We start with a nanobody set against the bacterial putative sulfur carrier protein YedF. Every structure and binding effect here is computed, not measured.

The target sequence: MKITYSLNLQGEACPYPAIATLDVLPQLKSGEILEVLCDCPQSINSIPQDAKNRGFKVLEIDQSGPTLRFLIQKP

The starting nanobody: QVQLQESGGGLVQPGGSLRLSCAASGFTSGIIASSWVRQAPGEGREWVSTISQRNGRTYYADSVEGRFTIARDNVKNTLYLLMDSLKSDDTAVYYCARLILERGRPSRTYWGQGTQVTVSS

A model of the two together, with the target as the first chain:
């Protein structure tokens, strides 16, 4: 799979990573994939839920130490 | 390449008002959001407000909502932060930031050098 956009929000405090992700998702065209990287622990639940509520497909949720990584696709 | 320049900071009494400006030069297409972030002495950075370049939607931290207003002037390529009802807790260096996202490249945030706001009785 090929990542279309990579949104690197490591180091940014809650709640900004979720806000930035919600601003970016409408910019995707069908089939495009957004990677989101952040350190905000609350995002493990909020970003996938917000994406699903808006009709996006959550392809991956990964964690490596403090860093959360999401792959989200517009169907 | 991309430069951001803040202005409008200063010393103000509690309850007072200030308008911060951030002039941008060298910007290309792909700007997603513009933000104000502040840092008080001895503290980490605190996100203040964001405005979406795409649709103009605004977001505010709980600590400033109802008192601060973020705005933009696309003709002048300038970002504003209108601060009302200022409190001592608002004392900080205020930075503007631009998040740029382009196809096939990791996002990048550009930062200004900051402008000091001091609220002192």
């Amino acid at each position: 799979m090929k990542i279309t956009y990579s949104l690197n929000l490591q180091g940014e405090a809650c709640p900004y990573p979720a806000i930035a992700t919600l601003d970016v998702l409408p910019q995707l065209k069908s089939g495009e994939i957004l990677e989101v990287l952040c350190d905000c622990p609350q995002s493990i639940n909020s970003i996938p839920q917000d994406a699903k509520n808006r009709g996006f497909k959550v392809l991956e949720i990964d964690q490596s130490g403090p860093t959360l990584r999401f792959l989200i696709q517009k169907p | 390449q991309v430069q951001l320049q803040e202005s409008g900071g200063g010393l103000v009494q509690p309850g007072g008002s200030l308008r911060l400006s951030c002039a941008a030069s060298g910007f290309t297409s792909g700007i997603i959001a513009s933000s104000w972030v502040r840092q008080a002495p001895g503290e980490g950075r605190e996100w203040v407000s964001t405005i979406s370049q795409r649709n103009g939607r605004t977001y505010y931290a709980d600590s400033v909502e109802g008192r601060f207003t973020i705005a933009r002037d696309n003709v002048k390529n300038t970002l504003y932060l209108l601060m009302d009802s200022l409190k001592s807790d608002d004392t900080a260096v205020y930075y503007c930031a631009r998040l740029i996202l382009e196809r096939g490249r990791p996002s990048r945030t550009y930062w200004g050098q900051g402008t000091q706001v001091t609220v002192s009785s």

Numbering runs sequentially along each chain, not by an antibody scheme. The nanobody's CDR3 lies along a target strand, where G104 and S107 make backbone hydrogen bonds with target T4 and S6. Binder L99 rests on target L7, binder L101 on Y5 and V24, and binder R103 forms a salt bridge with E32. On the neighbouring target helix, framework residues W47 and Y59 meet I19, while CDR2's S52 and R54 reach D23 and Q27.

We compare each step with the reference, the best design so far.

## Step 1: S107Q

In CDR3, S107 pairs with the backbone of target S6, leans on L7 and hydrogen-bonds to the backbone of N8. With glutamine here, the design ranks worse. Its pose is too uncertain to read, but the longer side chain may be unable to reproduce serine's short-range bond.

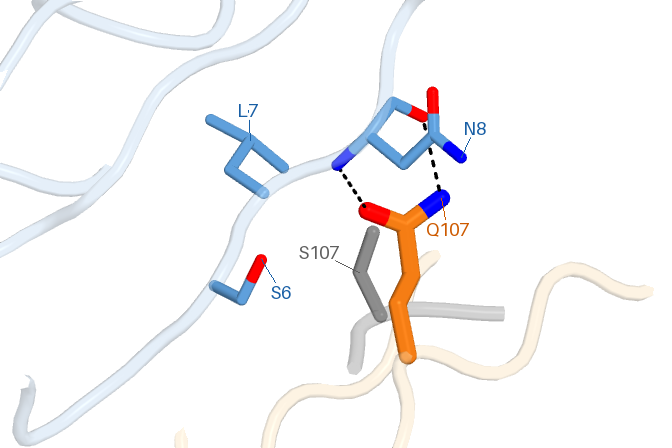
S107Q beside target S6, L7 and N8, with the old side chain gray, the new one orange and target residues blue. Only one of the repeated predictions is pictured each time, with dashes for its possible hydrogen bonds; only those that persist from model to model count as bonds in the text.

## Step 2: S107T

Threonine adds a methyl group to the same serine, beside target S6, L7 and N8. The result is a predicted loss. No reliable pose emerges, so we can only infer that a hydroxyl is not enough when it comes on a branched side chain.

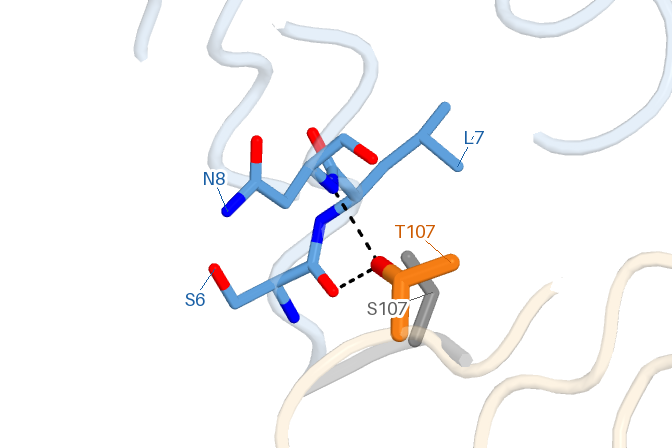
S107T with target S6, L7 and N8.

## Step 3: I32W

CDR1's I32, which only grazes target D23, becomes tryptophan. This ranks better and becomes the reference. W32 lies against target Y5, V24 and Q27, and its broad ring probably helps by covering the surface between strand and helix. Elsewhere, binder R45 gains a hydrogen bond to the backbone of target G11, and binder Y59 settles against D23.

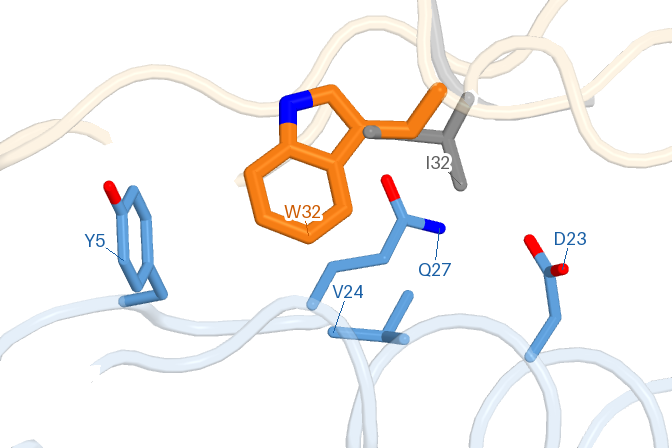
I32W among target Y5, D23, V24 and Q27.

## Step 4: S52E

Next, glutamate replaces S52, which hydrogen-bonds from CDR2 to target D23. The ranking hardly moves, and we keep serine. E52 lies against target Q27 instead, and the pose shifts. Binder W32 and A33 gain contacts, while W47 leaves target P15 and Y16 and binder R45 loses its bond. These changes may roughly cancel.

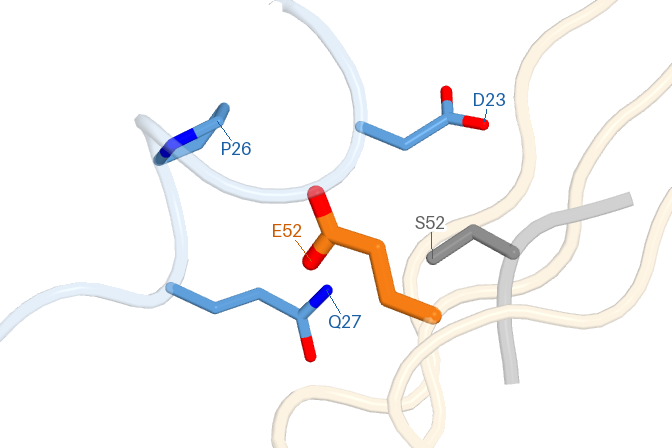
S52E with target D23, P26 and Q27.

## Step 5: S107A

Alanine removes the hydroxyl through which binder S107 reaches the backbone of target N8. The predicted loss is large. There is no dependable pose to inspect, but alanine can hardly be too bulky, which suggests that the hydrogen bond itself matters.

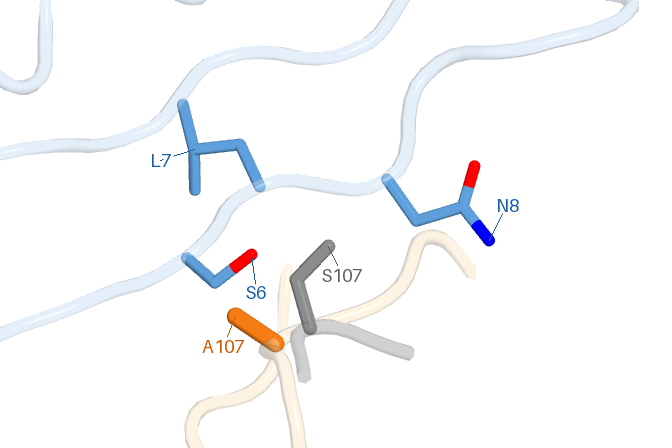
S107A near target S6, L7 and N8.

## Step 6: L99F

CDR3's L99 rests on target L7, and this substitution makes it aromatic. The design ranks far worse. F99 touches both L7 and V24, but binder W32 loses target Y5, V24 and Q27, while binder I31 moves onto Y5 and Q27. The larger ring may crowd a patch that CDR1 and CDR3 share.

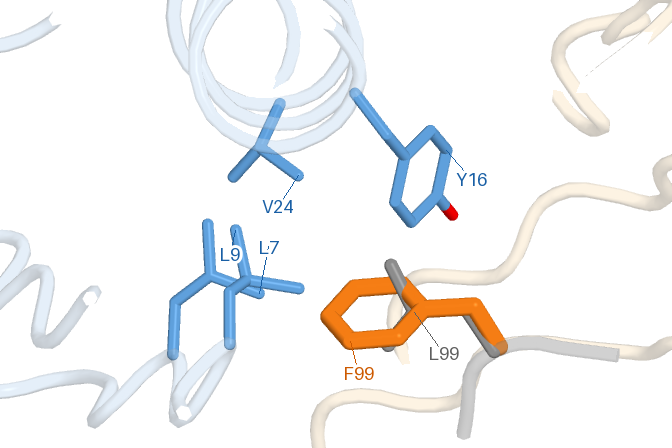
L99F with target L7, L9, Y16 and V24.

## Step 7: S107I

Now a branched hydrocarbon takes the place of binder S107, next to target S6, L7 and N8. We see a large predicted loss. I107 keeps L7 and makes backbone bonds with S6 and N8, but has no hydroxyl to offer, and binder L101 loses target L7 and V24. Taken together, the variants suggest that this position needs both serine's small size and its hydroxyl.

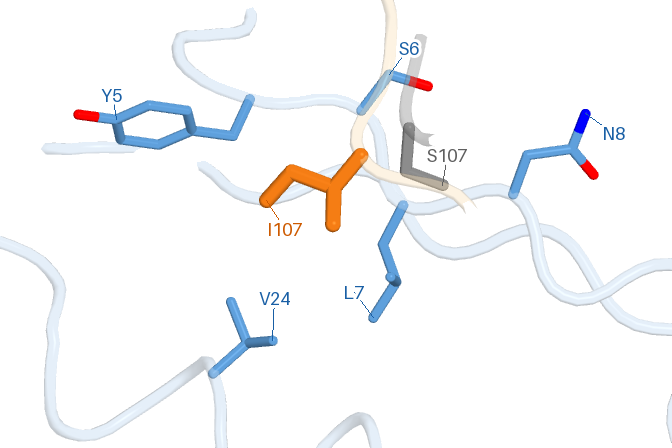
S107I with target Y5, S6, L7, N8 and V24.

## Step 8: S35G

S35, at the end of CDR1, just brushes target Y16. Changing it to glycine ranks worse. G35 makes no lasting contact, and binder W32 leaves its patch as I31 takes over target Y5 and Q27. Glycine's flexibility may loosen the support for CDR1, an indirect effect.

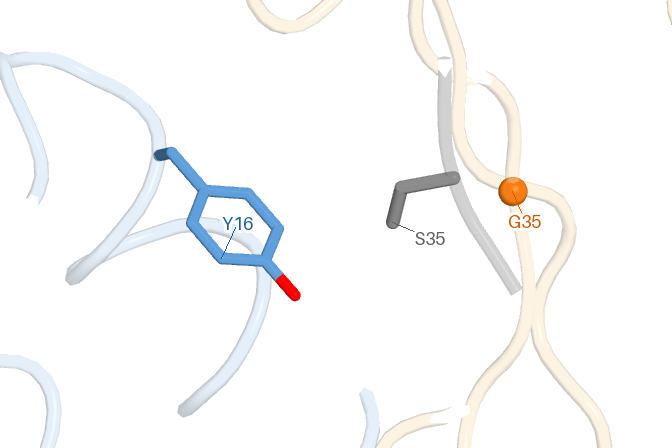
S35G beside target Y16.

## Step 9: A33L

Leucine replaces CDR1's A33, which has only a glancing contact with target D23. This is a predicted gain, and the reference now carries I32W+A33L. L33 reaches target Y16, A20 and D23, on successive helical turns, probably filling space that alanine leaves empty. The gain comes even though binder W32 gives up its contacts and I31 moves onto target Y5 and Q27, so that rearrangement alone does not decide a ranking.

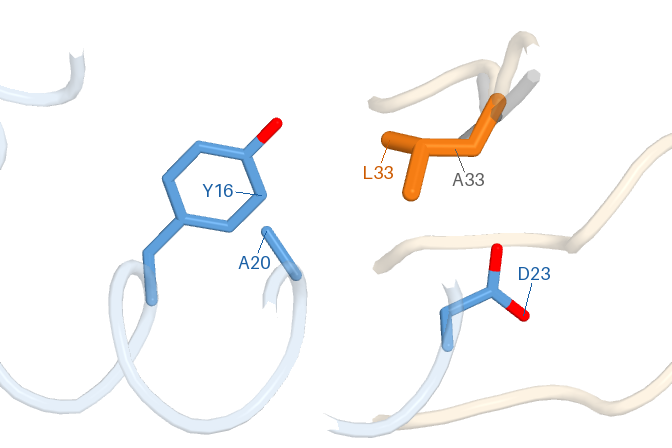
A33L against target Y16, A20 and D23.

## Step 10: I31M

In this reference, CDR1's I31 sits on target Y5, V24 and Q27. Methionine ranks about the same and is not kept. M31 holds Y5 and Q27, binder R103 gains target T4, and binder L33 loses Y16 and A20. One hydrophobic side chain seems to stand in for another without net benefit.

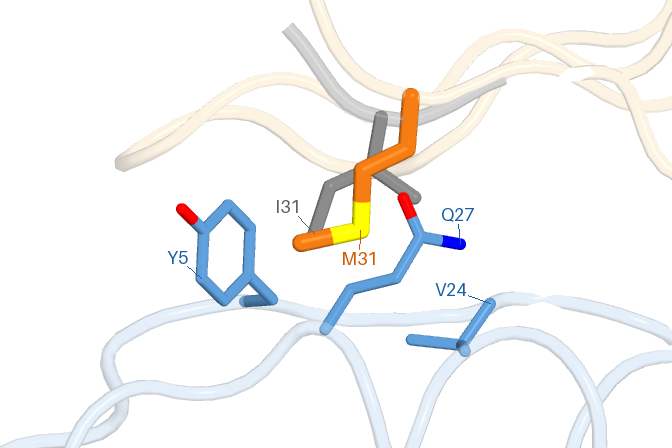
I31M with target Y5, V24 and Q27.

## Step 11: E102V

CDR3's E102 lightly touches target T4 and Y5, and valine removes its charge. There is no clear predicted change, so the reference stands. V102 merely skims Y5, suggesting that neither side chain contributes much to the interface.

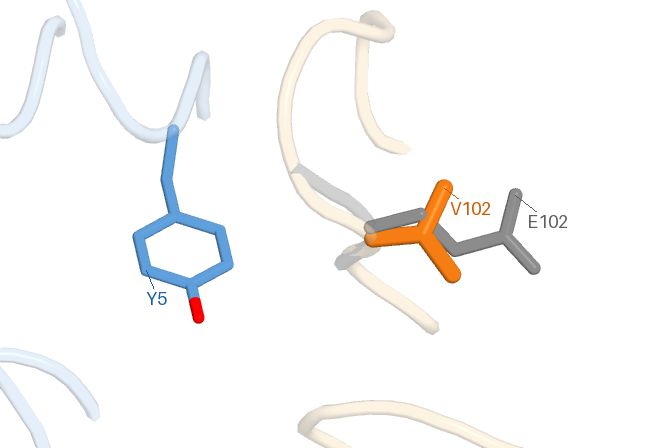
E102V near target Y5.

## Step 12: N55D

N55, in CDR2, has no consistent target partner. With aspartate, the design ranks level with the reference, which we retain. D55 puts a negative charge near target D23. Any repulsion appears small, perhaps because water screens the charges.

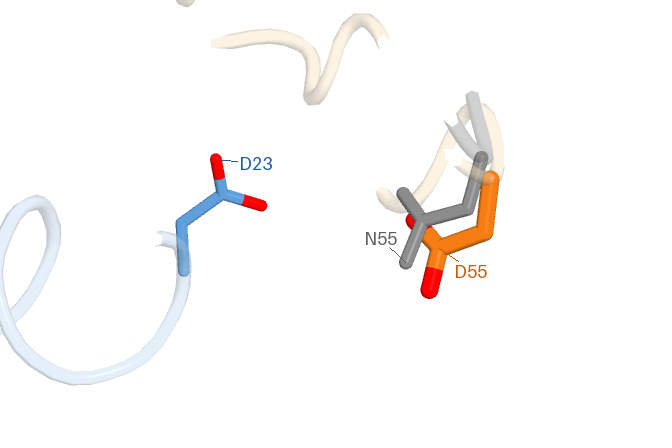
N55D near target D23.

## Step 13: I31T

We return to binder I31, lying on target Y5, V24 and Q27, and substitute the smaller, more polar threonine. The design ranks far better, making I31T+I32W+A33L the reference. T31 has no persistent target contact, and binder W32 regains all three of those residues. The likely explanation is competition between neighbours: isoleucine or methionine at 31 occupies the patch, whereas threonine leaves it to tryptophan. A substitution can apparently help by giving contacts up.

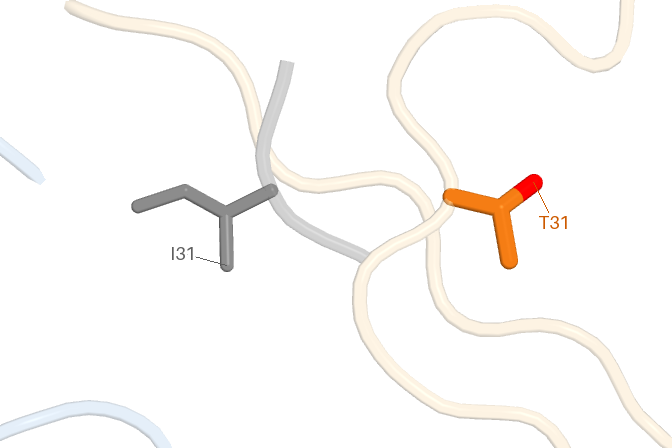
I31T, with the old binder laid onto the new pose and no target residue close enough to be drawn.

## Step 14: G104H

CDR3's G104 pairs backbone to backbone with target T4. Histidine leaves the ranking essentially unchanged, and glycine stays. H104 preserves that pairing, leans on target K2 and hydrogen-bonds to the backbone of I3. These additions may count for little because they involve the end of the target chain, which could be mobile.

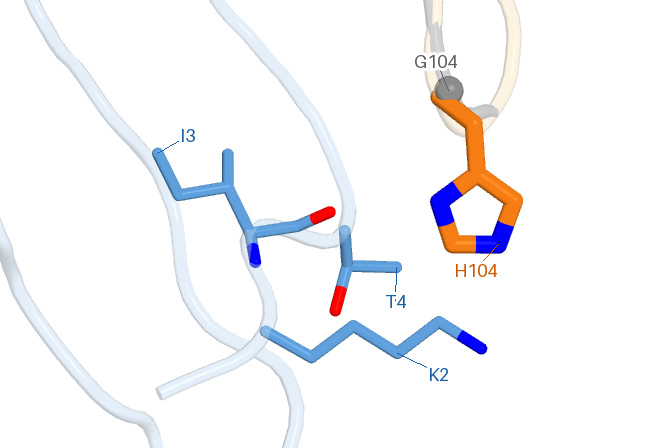
G104H with target K2, I3 and T4.

## Step 15: L101Q

L101, in CDR3, lies among target Y5, L7 and V24. Glutamine, similar in size but polar, brings a large predicted loss. Q101 keeps only Y5. Binder W32 trades target Q27 for L7, binder R54 loses its hydrogen bond to Q27, and binder R103 comes off Y5. An amide probably suits this hydrophobic patch poorly, since burying it means shedding water without replacement hydrogen bonds.

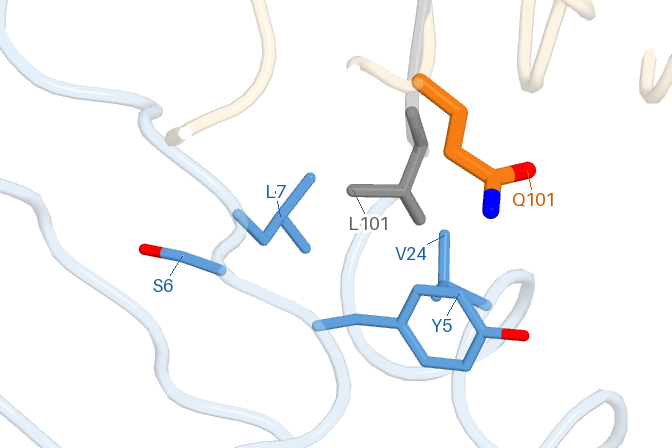
L101Q with target Y5, S6, L7 and V24.

## Step 16: S35Y

Binder S35, in faint contact with target Y16, now becomes tyrosine. The two designs rank about equally, so serine remains. Y35 lies against Y16 and hydrogen-bonds to target E12. There seems to be room for the ring, though the contacts do not explain why it brings no gain.

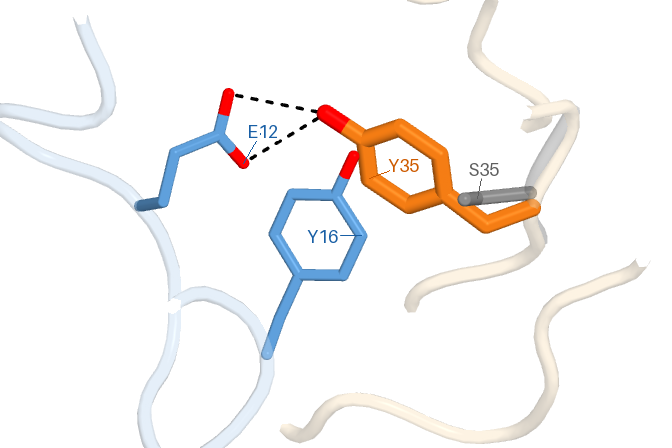
S35Y beside target E12 and Y16.

## Step 17: R57H

Histidine replaces CDR2's R57, which scarcely reaches target D23. The predicted effect is neutral, and the reference is unchanged. H57 is just as marginal a partner for D23, suggesting that arginine's charge does little here.

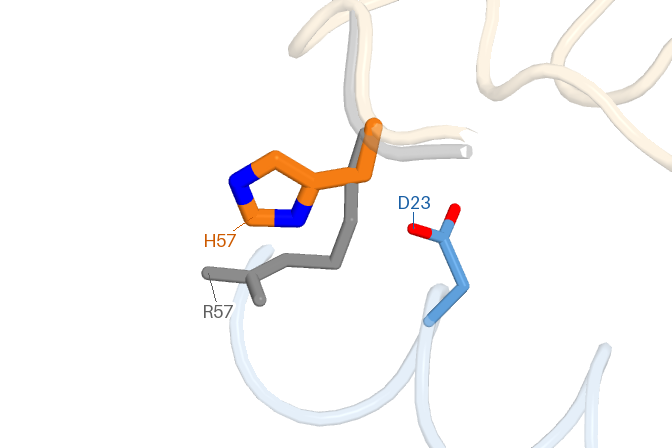
R57H near target D23.

## What the predictions favor

The best design overall is I31T+I32W+A33L. It ranks far better than the start, and its interface is predicted with confidence.

Its sequence: QVQLQESGGGLVQPGGSLRLSCAASGFTSGTWLSSWVRQAPGEGREWVSTISQRNGRTYYADSVEGRFTIARDNVKNTLYLLMDSLKSDDTAVYYCARLILERGRPSRTYWGQGTQVTVSS

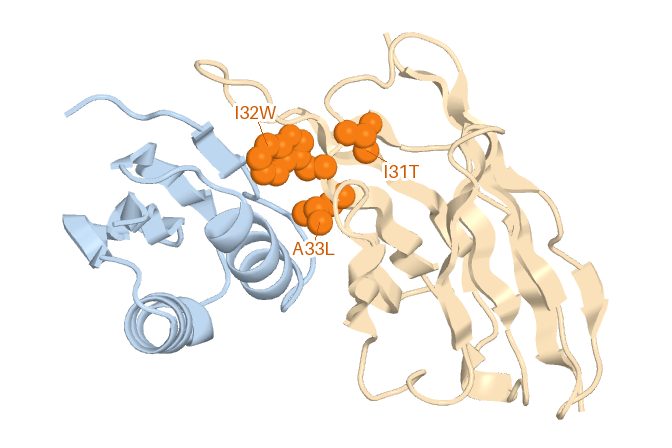
The whole final complex, with the target pale blue, the binder pale orange and the side chains that differ from the start as orange spheres.

Along YedF's strand, the predictions favor a CDR3 that pairs its backbone with target T4 and S6, with serine at 107 bonding to the backbone of target N8. They favor leucines at binder 99 and 101 for the hydrophobic surface of target Y5, L7 and V24. In CDR1, they favor a broad aromatic ring at 32, a leucine against the helix at 33, and a small polar residue at 31 that leaves room for the ring.

Around this core, binder W47 and Y59 cover the helix, S52 and Y59 hydrogen-bond to target D23, and binder R54 and R103 engage target Q27 and E32. Of these binder positions, only 52 is varied, and it tolerates glutamate. The substitutions at 55, 57, 102 and 104 also make little difference.

The predictions argue against replacing binder S107, and against phenylalanine at 99, a polar amide at 101, glycine at 35, or a hydrophobic residue at 31 that competes with W32. On this target, a new contact has to be weighed against what it displaces.